# Mutating a nanobody against the antiterminator Rof

Our target is Rof, a transcriptional antiterminator from Oceanospirillales: MPDADPFILDCDLHDYLEIACLFHYRVRLILTDQAPVEGVARTTLTESGSREWLRLDIGSEHRDIELHRLKQLEVLTPNARFREVRFR

Our starting nanobody, numbered sequentially along its chain like the target, is: QVQLQESGGGLVQAGGSLRLSCVASGRSLENSFDVWFRQAPGKERKFVAAIMGSWTEYAESVKGRFTISRDNAKNTVHLQMNSLKPEDTAVYYCHSRDRRTRRKYWGKGTQVTVSS

In silico complex, binder last:
Amino acid sequence: MPDADPFILDCDLHDYLEIACLFHYRVRLILTDQAPVEGVARTTLTESGSREWLRLDIGSEHRDIELHRLKQLEVLTPNARFREVRFR
Amino acid sequence: QVQLQESGGGLVQAGGSLRLSCVASGRSLENSFDVWFRQAPGKERKFVAAIMGSWTEYAESVKGRFTISRDNAKNTVHLQMNSLKPEDTAVYYCHSRDRRTRRKYWGKGTQVTVSS
């Protein structure tokens, strides 16, 4: 079993996730252990034990991506306030 | 206990101005990501303006007419609304995210009605 990762995302980097959700940007997430995921940023979530997630809408469904898995976020929406964020 | 209280709404004629205030109690807004949203009847809640430190952002529909600001001494976020139009009619909600704890707070809203 993988050990709990005490990853704490820097608040400046977390701000970019909030901006993406605020404007519903379409993003591509580059992940540490999985194939990239593409969808619309919807909201961030905090689970008990301080684990944090980004909710991504993919078609009519959603997928929650734990923030410690994020390597990079690329913005696909044109004319966005930023184009990419590197977390690792 | 953290609470956000909006005030300053009301009835105003088109072309007029209103200043909304959102006062926080139970926590400081000094290090927060603060947003005004609005919701017209039967519609989803929509972004109006945001402030974080010196960074500000506006929805295209309000740019040039609305100004968001924060008064840290009074623990208050303001929305100055000028050149109001009937389509600005909505309930305006204050939303604050504590940038360190990531907790999110909502006010109960204040009604703005713009008559022609």

None of these binders has been made or tested; every structure and outcome is a computed prediction.

## Lys104→Leu

Let's begin in CDR3, replacing Lys104 with leucine. The lysine forms a salt bridge with Rof's Glu18 and hydrogen bonds with its Thr44. Against the starting design, this candidate's predicted binding is far worse. The model cannot place it reliably, plausibly because leucine offers neither charge nor a side-chain hydrogen bond. We keep lysine.

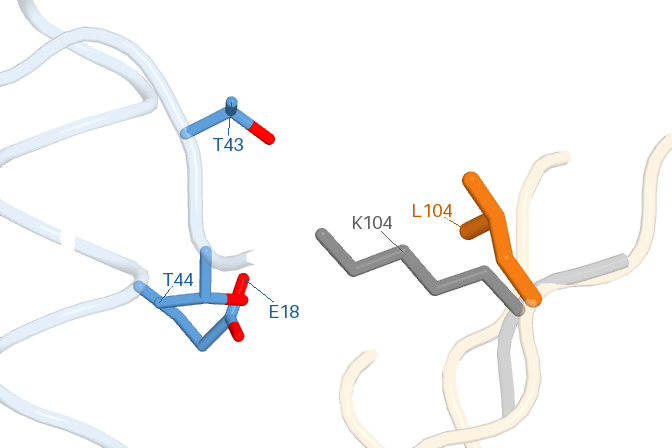
Lys104→Leu beside Rof's Glu18, Thr43 and Thr44, with the old side chain gray, the new one orange and target residues blue. Throughout, dashed lines are the polar contacts of just the one model drawn; the description keeps to bonds found in a majority of the models.

## Met52→Lys

In CDR2, Met52 rests against Asp15, in a helix of Rof. Carrying Met52→Lys, the modelled complex appears far more stable than the starting one. Lysine keeps that contact and adds a salt bridge, while the binder's Phe33 and Arg97 gain packing against Rof's Asp15 and His14, respectively. A long side chain with a positive tip probably suits this acidic spot. We carry Lys52 forward.

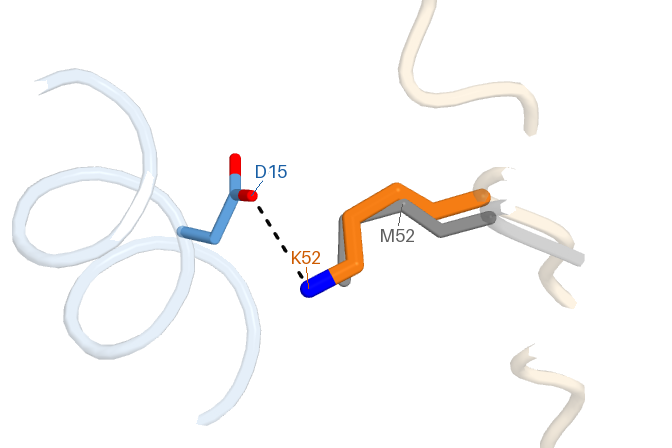
Met52→Lys beside Rof's Asp15.

## Arg102→Lys

Back in CDR3, Arg102 hydrogen-bonds to the backbone of Rof's Leu9 and lies against its His14 and Glu52, forming a salt bridge with the latter. Under Arg102→Lys, predicted affinity drops sharply from the best design so far. Lysine retains the packing, but loses the backbone bond and pairs with Rof's Asp12 instead. Positive charge alone seems insufficient, so arginine stays.

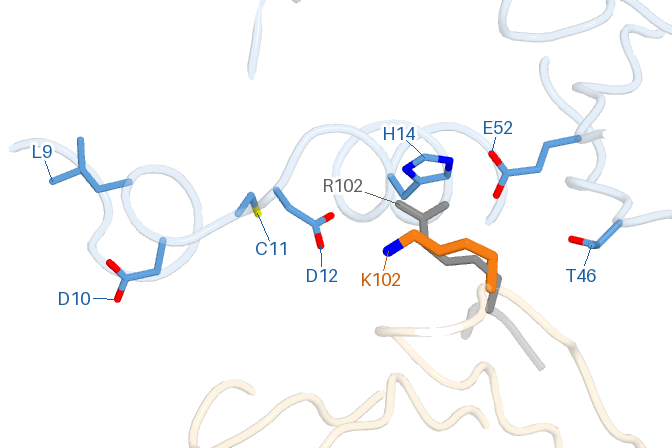
Arg102→Lys among Rof's Leu9, Asp12, His14 and Glu52.

## Arg99→Lys

We make the same swap at Arg99 in CDR3, which touches Rof's Cys11 and forms salt bridges with its Asp12 and Asp15. Per the model, Arg99→Lys probably impairs recognition of the target. Lysine only grazes Asp12, and neighboring hydrogen bonds rearrange. Arginine's broad guanidinium group may span the aspartates as a single amine cannot, and we retain it.

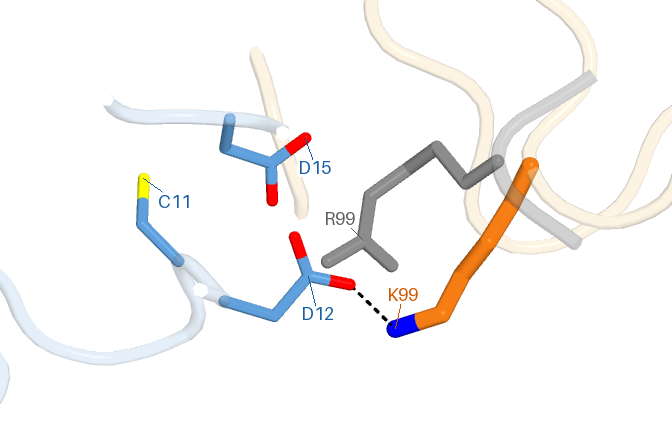
Arg99→Lys near Rof's Cys11, Asp12 and Asp15.

## Phe33→Ile

Now to CDR1, where Phe33 lies across Rof's helical residues Asp15, Glu18, Ile19 and Leu22. Phe33→Ile is predicted to strongly disfavor complex formation. Of those contacts, isoleucine keeps only Glu18, and among other shifts the binder's Arg97 loses its salt bridge to Asp15. A smaller, branched side chain apparently cannot cover the same surface. The ring stays.

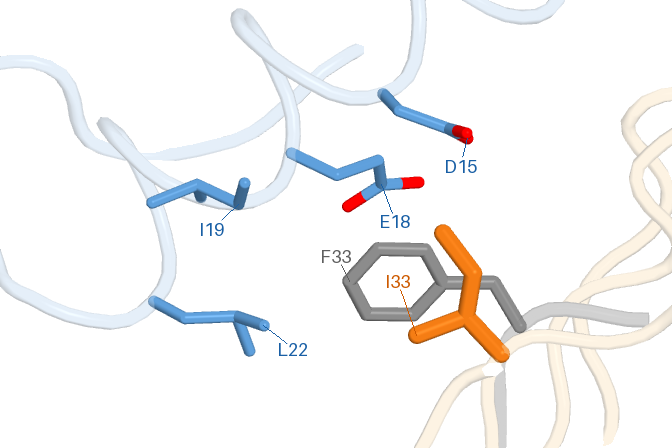
Phe33→Ile against Rof's Asp15, Glu18, Ile19 and Leu22.

## Arg97→Gln

Arg97, in CDR3, hydrogen-bonds to Rof's His14 and forms salt bridges with its Asp15 and Glu18. In this model, Arg97→Gln appears to leave the nanobody better at binding the target. Glutamine simply touches Glu18 and hydrogen-bonds to it, so the contacts don't explain the gain. Perhaps, with the binder's Lys52 and Arg99 already engaging Asp15, a neutral residue relieves crowding of positive charge. Gln97 joins the best design so far.

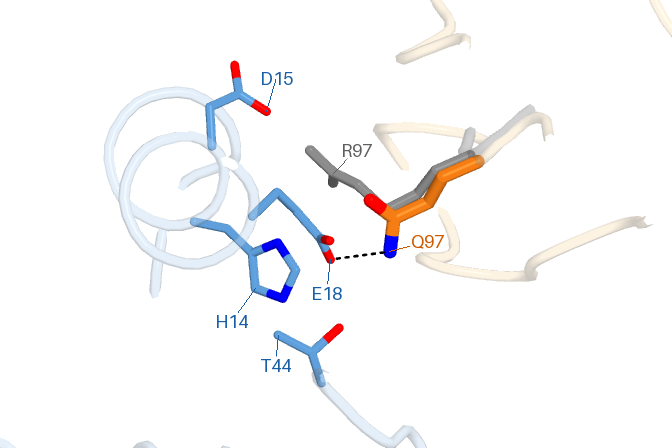
Arg97→Gln near Rof's His14, Asp15 and Glu18.

## Arg102→Asp

This candidate reverses the charge of Arg102, the binder's link to Rof's Leu9, His14 and Glu52. Against the best design so far, its computed binding is much worse. No dependable arrangement of the complex emerges. Aspartate is probably too short for those contacts and repelled by Glu52, and we discard it.

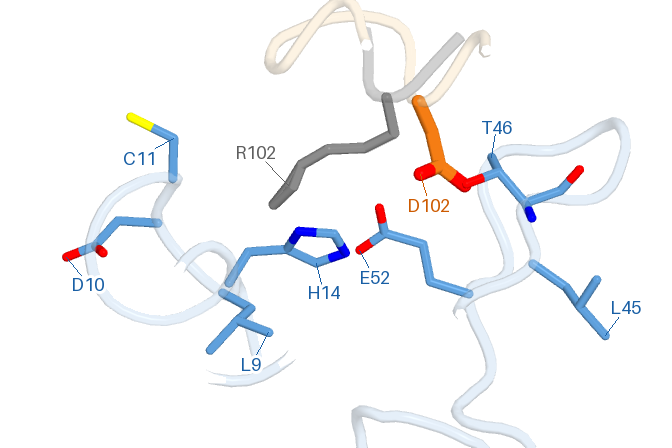
Arg102→Asp, laid onto the earlier design's pose, near Rof's Leu9, His14 and Glu52.

## Phe33→Ile, revisited

With Gln97 in place, the binder's Phe33 still covers Rof's Asp15, Glu18, Ile19 and Leu22. Carrying Phe33→Ile, the predicted complex appears far less stable than the best design so far. Again isoleucine reaches only Glu18, supporting the idea that the ring's breadth matters. We keep phenylalanine.

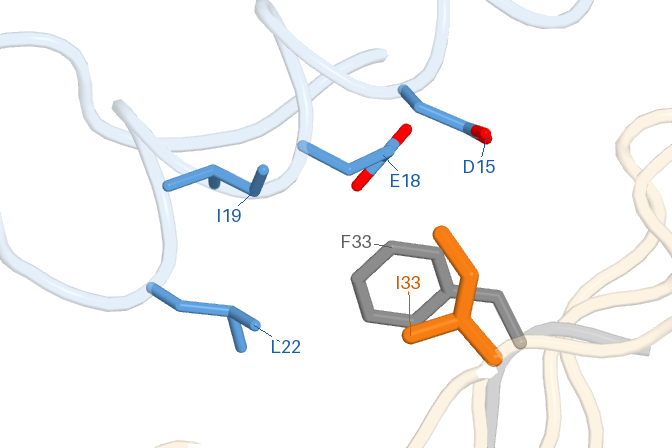
Phe33→Ile beside Rof's Asp15, Glu18, Ile19 and Leu22.

## Arg102→Leu

The binder's Arg102 combines packing against Rof's His14 and Glu52 with polar bonds to its Leu9 and Glu52. Under Arg102→Leu, modelled affinity falls steeply. Leucine preserves the packing without the bonds, and the binder's Phe33 slips off Rof's Ile19. Packing alone seems inadequate here, so we set this candidate aside.

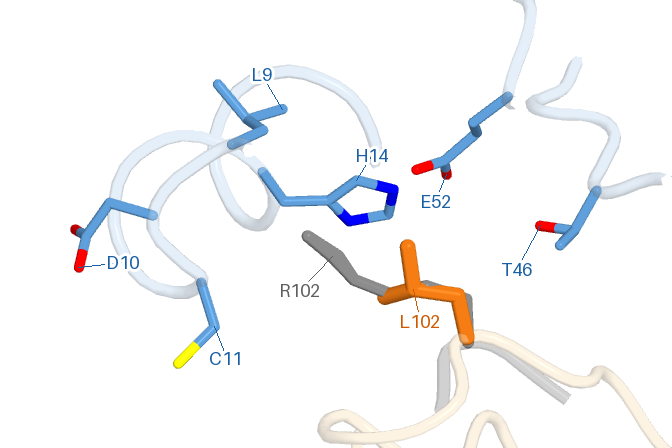
Arg102→Leu among Rof's Leu9, His14 and Glu52.

## Ala50→Ser

Ala50, in CDR2, only brushes Rof's Leu22. Per the model, Ala50→Ser probably impairs recognition severely. Serine's contact is just as faint, leaving so large an effect unexplained. One possibility is that its hydroxyl sits poorly beside the hydrophobic cluster around Leu22. Alanine stays.

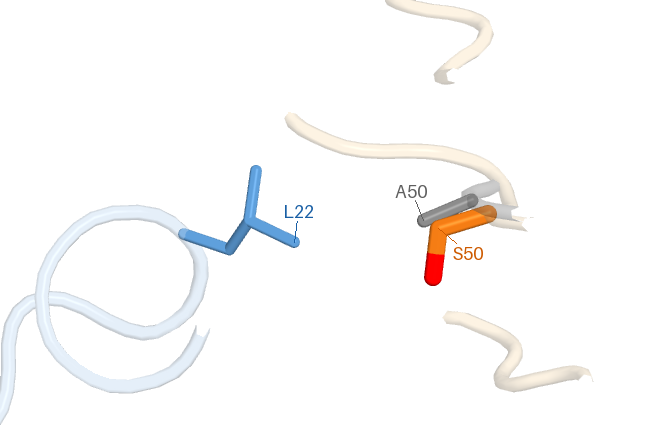
Ala50→Ser near Rof's Leu22.

## Gln97→Lys

The binder's Gln97 touches Rof's Glu18 and hydrogen-bonds to it. By prediction, Gln97→Lys likely disfavors complex formation. Yet lysine recovers arginine's old contacts on Rof: the hydrogen bond to His14 and salt bridges to Asp15 and Glu18. Both positive residues thus trail glutamine, suggesting that burying or crowding a charge here costs more than the bridges repay. We keep Gln97.

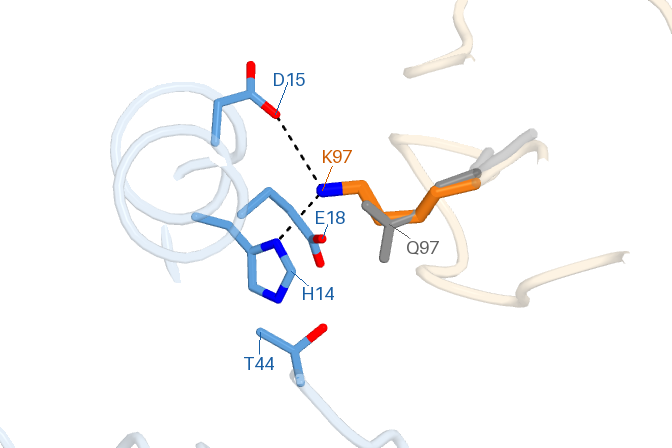
Gln97→Lys near Rof's His14, Asp15 and Glu18.

## Arg102→Lys, revisited

In the design carrying Gln97, Arg102 still engages Rof's Leu9, His14 and Glu52. In this model, Arg102→Lys appears to leave the nanobody worse at binding. Lysine lies against His14 and Glu52 without the backbone bond or salt bridge, and the binder's Arg99 loses touch with Rof's Cys11. Arginine's reach and geometry seem to matter, and it remains.

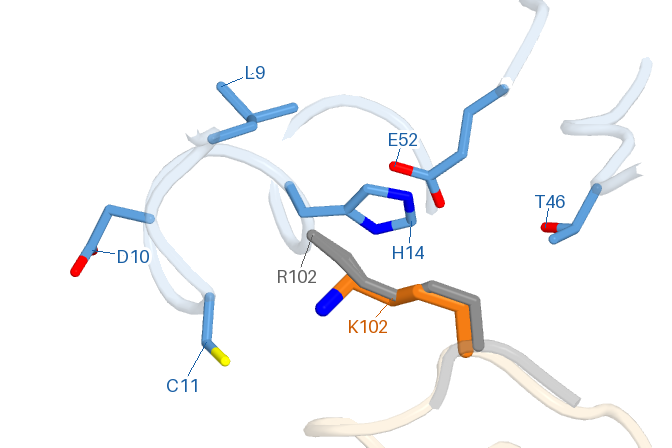
Arg102→Lys beside Rof's Leu9, His14 and Glu52.

## Phe33→His

What about a different ring? Histidine replaces the binder's Phe33, which spans Rof's Asp15, Glu18, Ile19 and Leu22. Compared with the best design so far, predicted binding is far worse, and the model finds no trustworthy placement. A smaller, more polar ring probably matches Ile19 and Leu22 poorly. Phe33 stays.

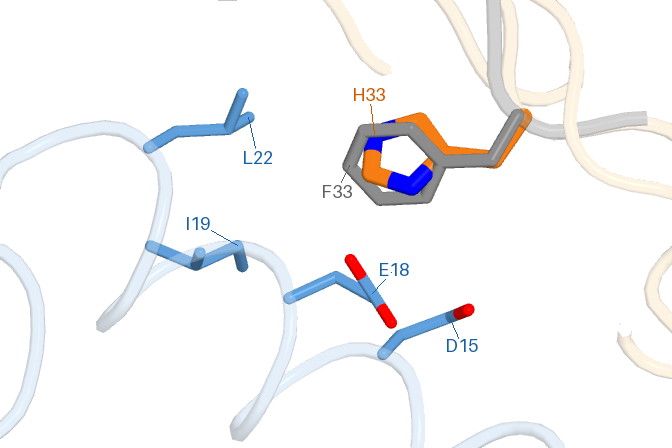
Phe33→His with Rof's Asp15, Glu18, Ile19 and Leu22.

## Glu57→Asp

Glu57, in CDR2, leans on Rof's Phe23 and on its loop residue Arg81, with which it forms a salt bridge. Carrying Glu57→Asp, the modelled complex appears less stable than the best design so far. Aspartate keeps the bridge and the Phe23 contact but, perhaps being too short, loses the packing against Arg81. A salt bridge between the binder's Glu44 and Rof's Arg42 also disappears. We pass on this mutation.

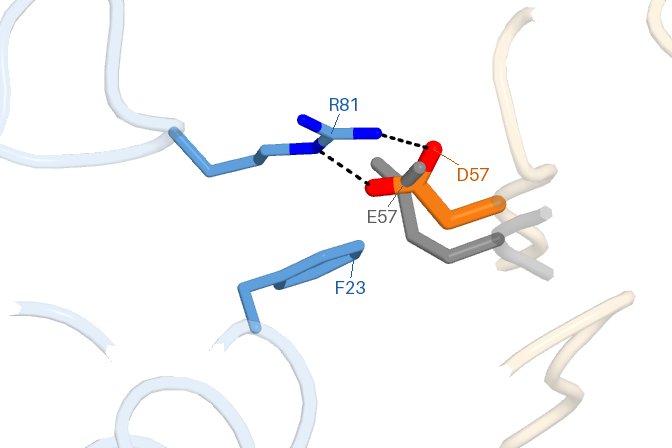
Glu57→Asp beside Rof's Phe23 and Arg81.

## Tyr58→Gln

Next door in CDR2, Tyr58 scarcely reaches Rof's Phe23 and Arg81. Under Tyr58→Gln, predicted affinity stays about where it is. Glutamine is similarly remote, so this side chain probably contributes little. We keep tyrosine.

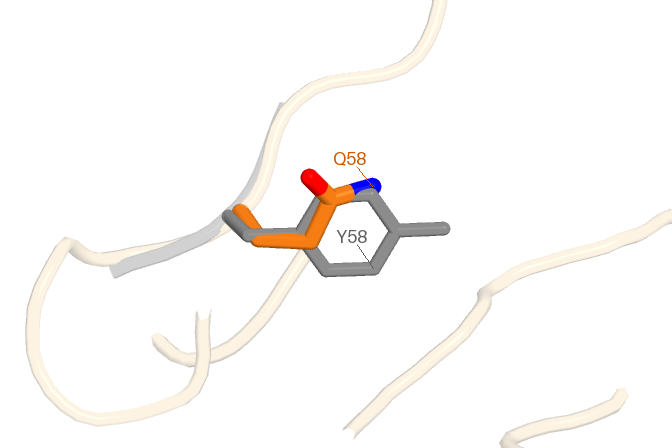
Tyr58→Gln, with no target residue close enough to be drawn.

## Lys104→His

In the best design so far, Lys104 hydrogen-bonds to Thr43 and Thr44 on a strand of Rof, including Thr44's backbone. Per the model, Lys104→His probably weakens recognition greatly. Histidine still bonds to Thr44, but loses that residue's backbone and Thr43. Elsewhere, the binder's Arg102 gains a backbone hydrogen bond with Rof's Thr46, and Arg99 leaves Rof's Cys11. As with leucine, the likely deficit is a long side chain with a charged tip. Lysine stays.

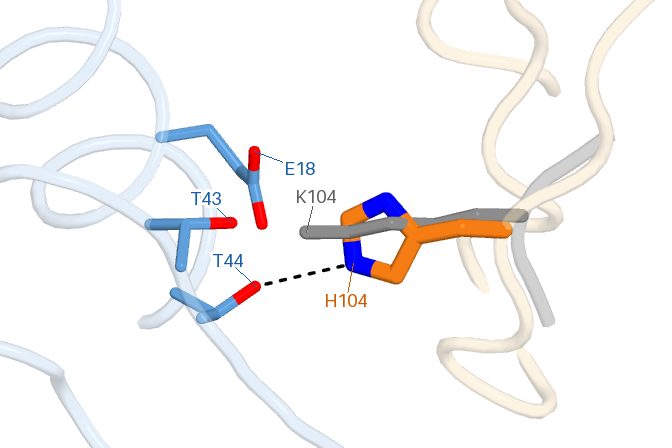
Lys104→His near Rof's Glu18, Thr43 and Thr44.

## Arg102→Gly

Here we remove the binder's side chain that reaches Rof's Leu9, His14 and Glu52. Arg102→Gly is expected to heavily disfavor complex formation. The model cannot settle on a bound arrangement. Glycine presumably forfeits those contacts and may loosen CDR3, so we retain arginine.

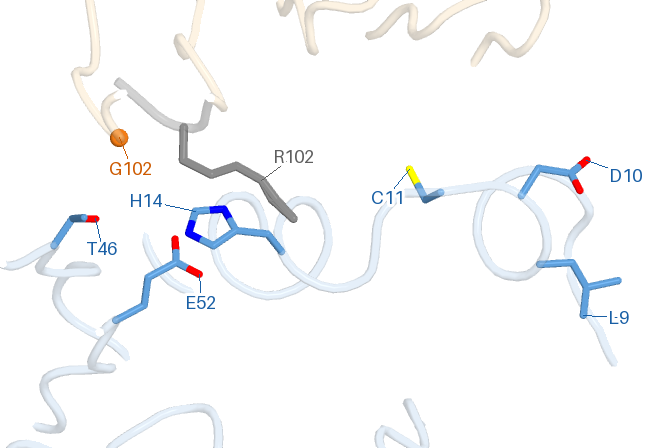
Arg102→Gly with Rof's Leu9, His14 and Glu52.

## Glu57→Trp

Now a bulky ring replaces the binder's Glu57, which touches Rof's Phe23 and pairs with its Arg81. In this model, Glu57→Trp appears to leave binding about the same. Tryptophan gives up Arg81 and lies against Rof's Ile19 and Phe23, while the binder's Trp55 loses its contact with Ile19. Gains and losses may cancel, and we don't adopt it.

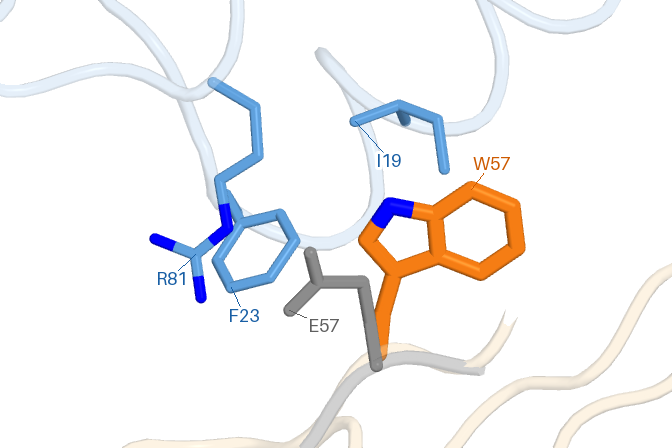
Glu57→Trp among Rof's Ile19, Phe23 and Arg81.

## Glu57→Gly

This candidate strips the binder's Glu57 of the side chain that meets Rof's Phe23 and Arg81. Against the best design so far, its predicted binding is better. Glycine hardly contacts either residue, but the binder's Trp55 now rests against Arg81, and its Thr56 makes a backbone hydrogen bond to that arginine. The binder's Lys63 also no longer holds a like charge near Arg81. Glycine may let CDR2 settle more comfortably, and we keep it.

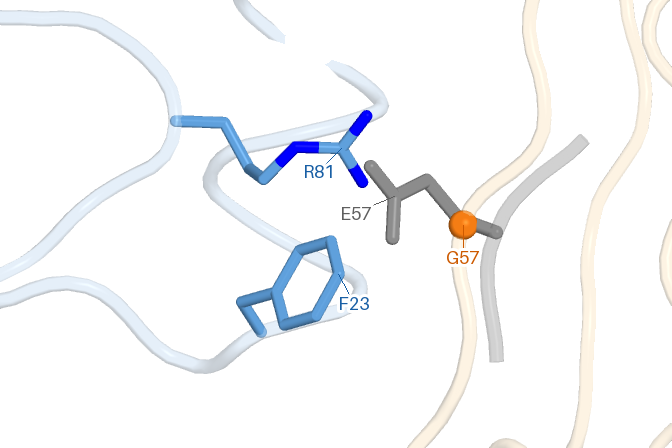
Glu57→Gly beside Rof's Phe23 and Arg81.

## Met52→Lys, Arg97→Gln and Glu57→Gly together

The best design overall carries these three mutations. Its interface is confidently modelled, and its predicted binding is far better than the starting nanobody's.

Here is its sequence: QVQLQESGGGLVQAGGSLRLSCVASGRSLENSFDVWFRQAPGKERKFVAAIKGSWTGYAESVKGRFTISRDNAKNTVHLQMNSLKPEDTAVYYCHSQDRRTRRKYWGKGTQVTVSS

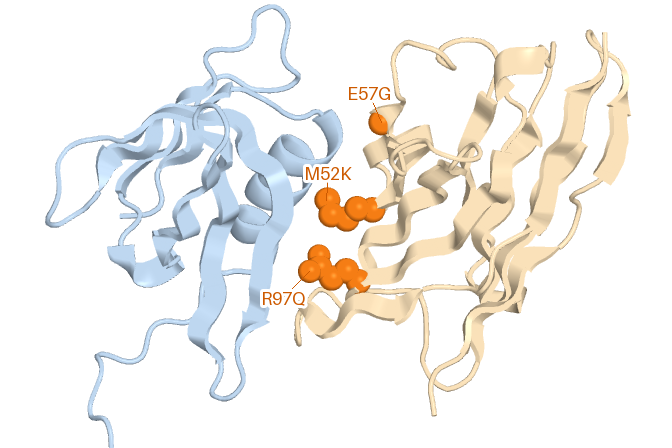
The whole final complex, with Rof pale blue, the binder pale orange and the side chains that differ from the start as orange spheres.

So what does Rof want from a binder? The predictions favor precisely placed positive charge. The binder's Lys52 meets Rof's Asp15, Arg99 spans Rof's Asp12 and Asp15, Arg102 links Rof's Leu9 backbone and Glu52, and Lys104 reaches Rof's Thr44. Lysine does not stand in for either arginine, and at binder position 97 neutral glutamine is favored despite giving up salt bridges.

They also favor a hydrophobic cover over Rof's Ile19, Leu22 and Phe23, supplied by the binder's Phe33 along with Val35, Phe37, Phe47 and Trp55, though only Phe33 is varied here. At binder position 57, glycine fares best of the residues tried, apparently letting its neighbors engage Rof's Arg81.

On the binder, the predictions advise against smaller or more polar side chains at 33, a hydroxyl at 50, aspartate at 57, positive charge at 97, and shortening the charged side chains at 99, 102 and 104.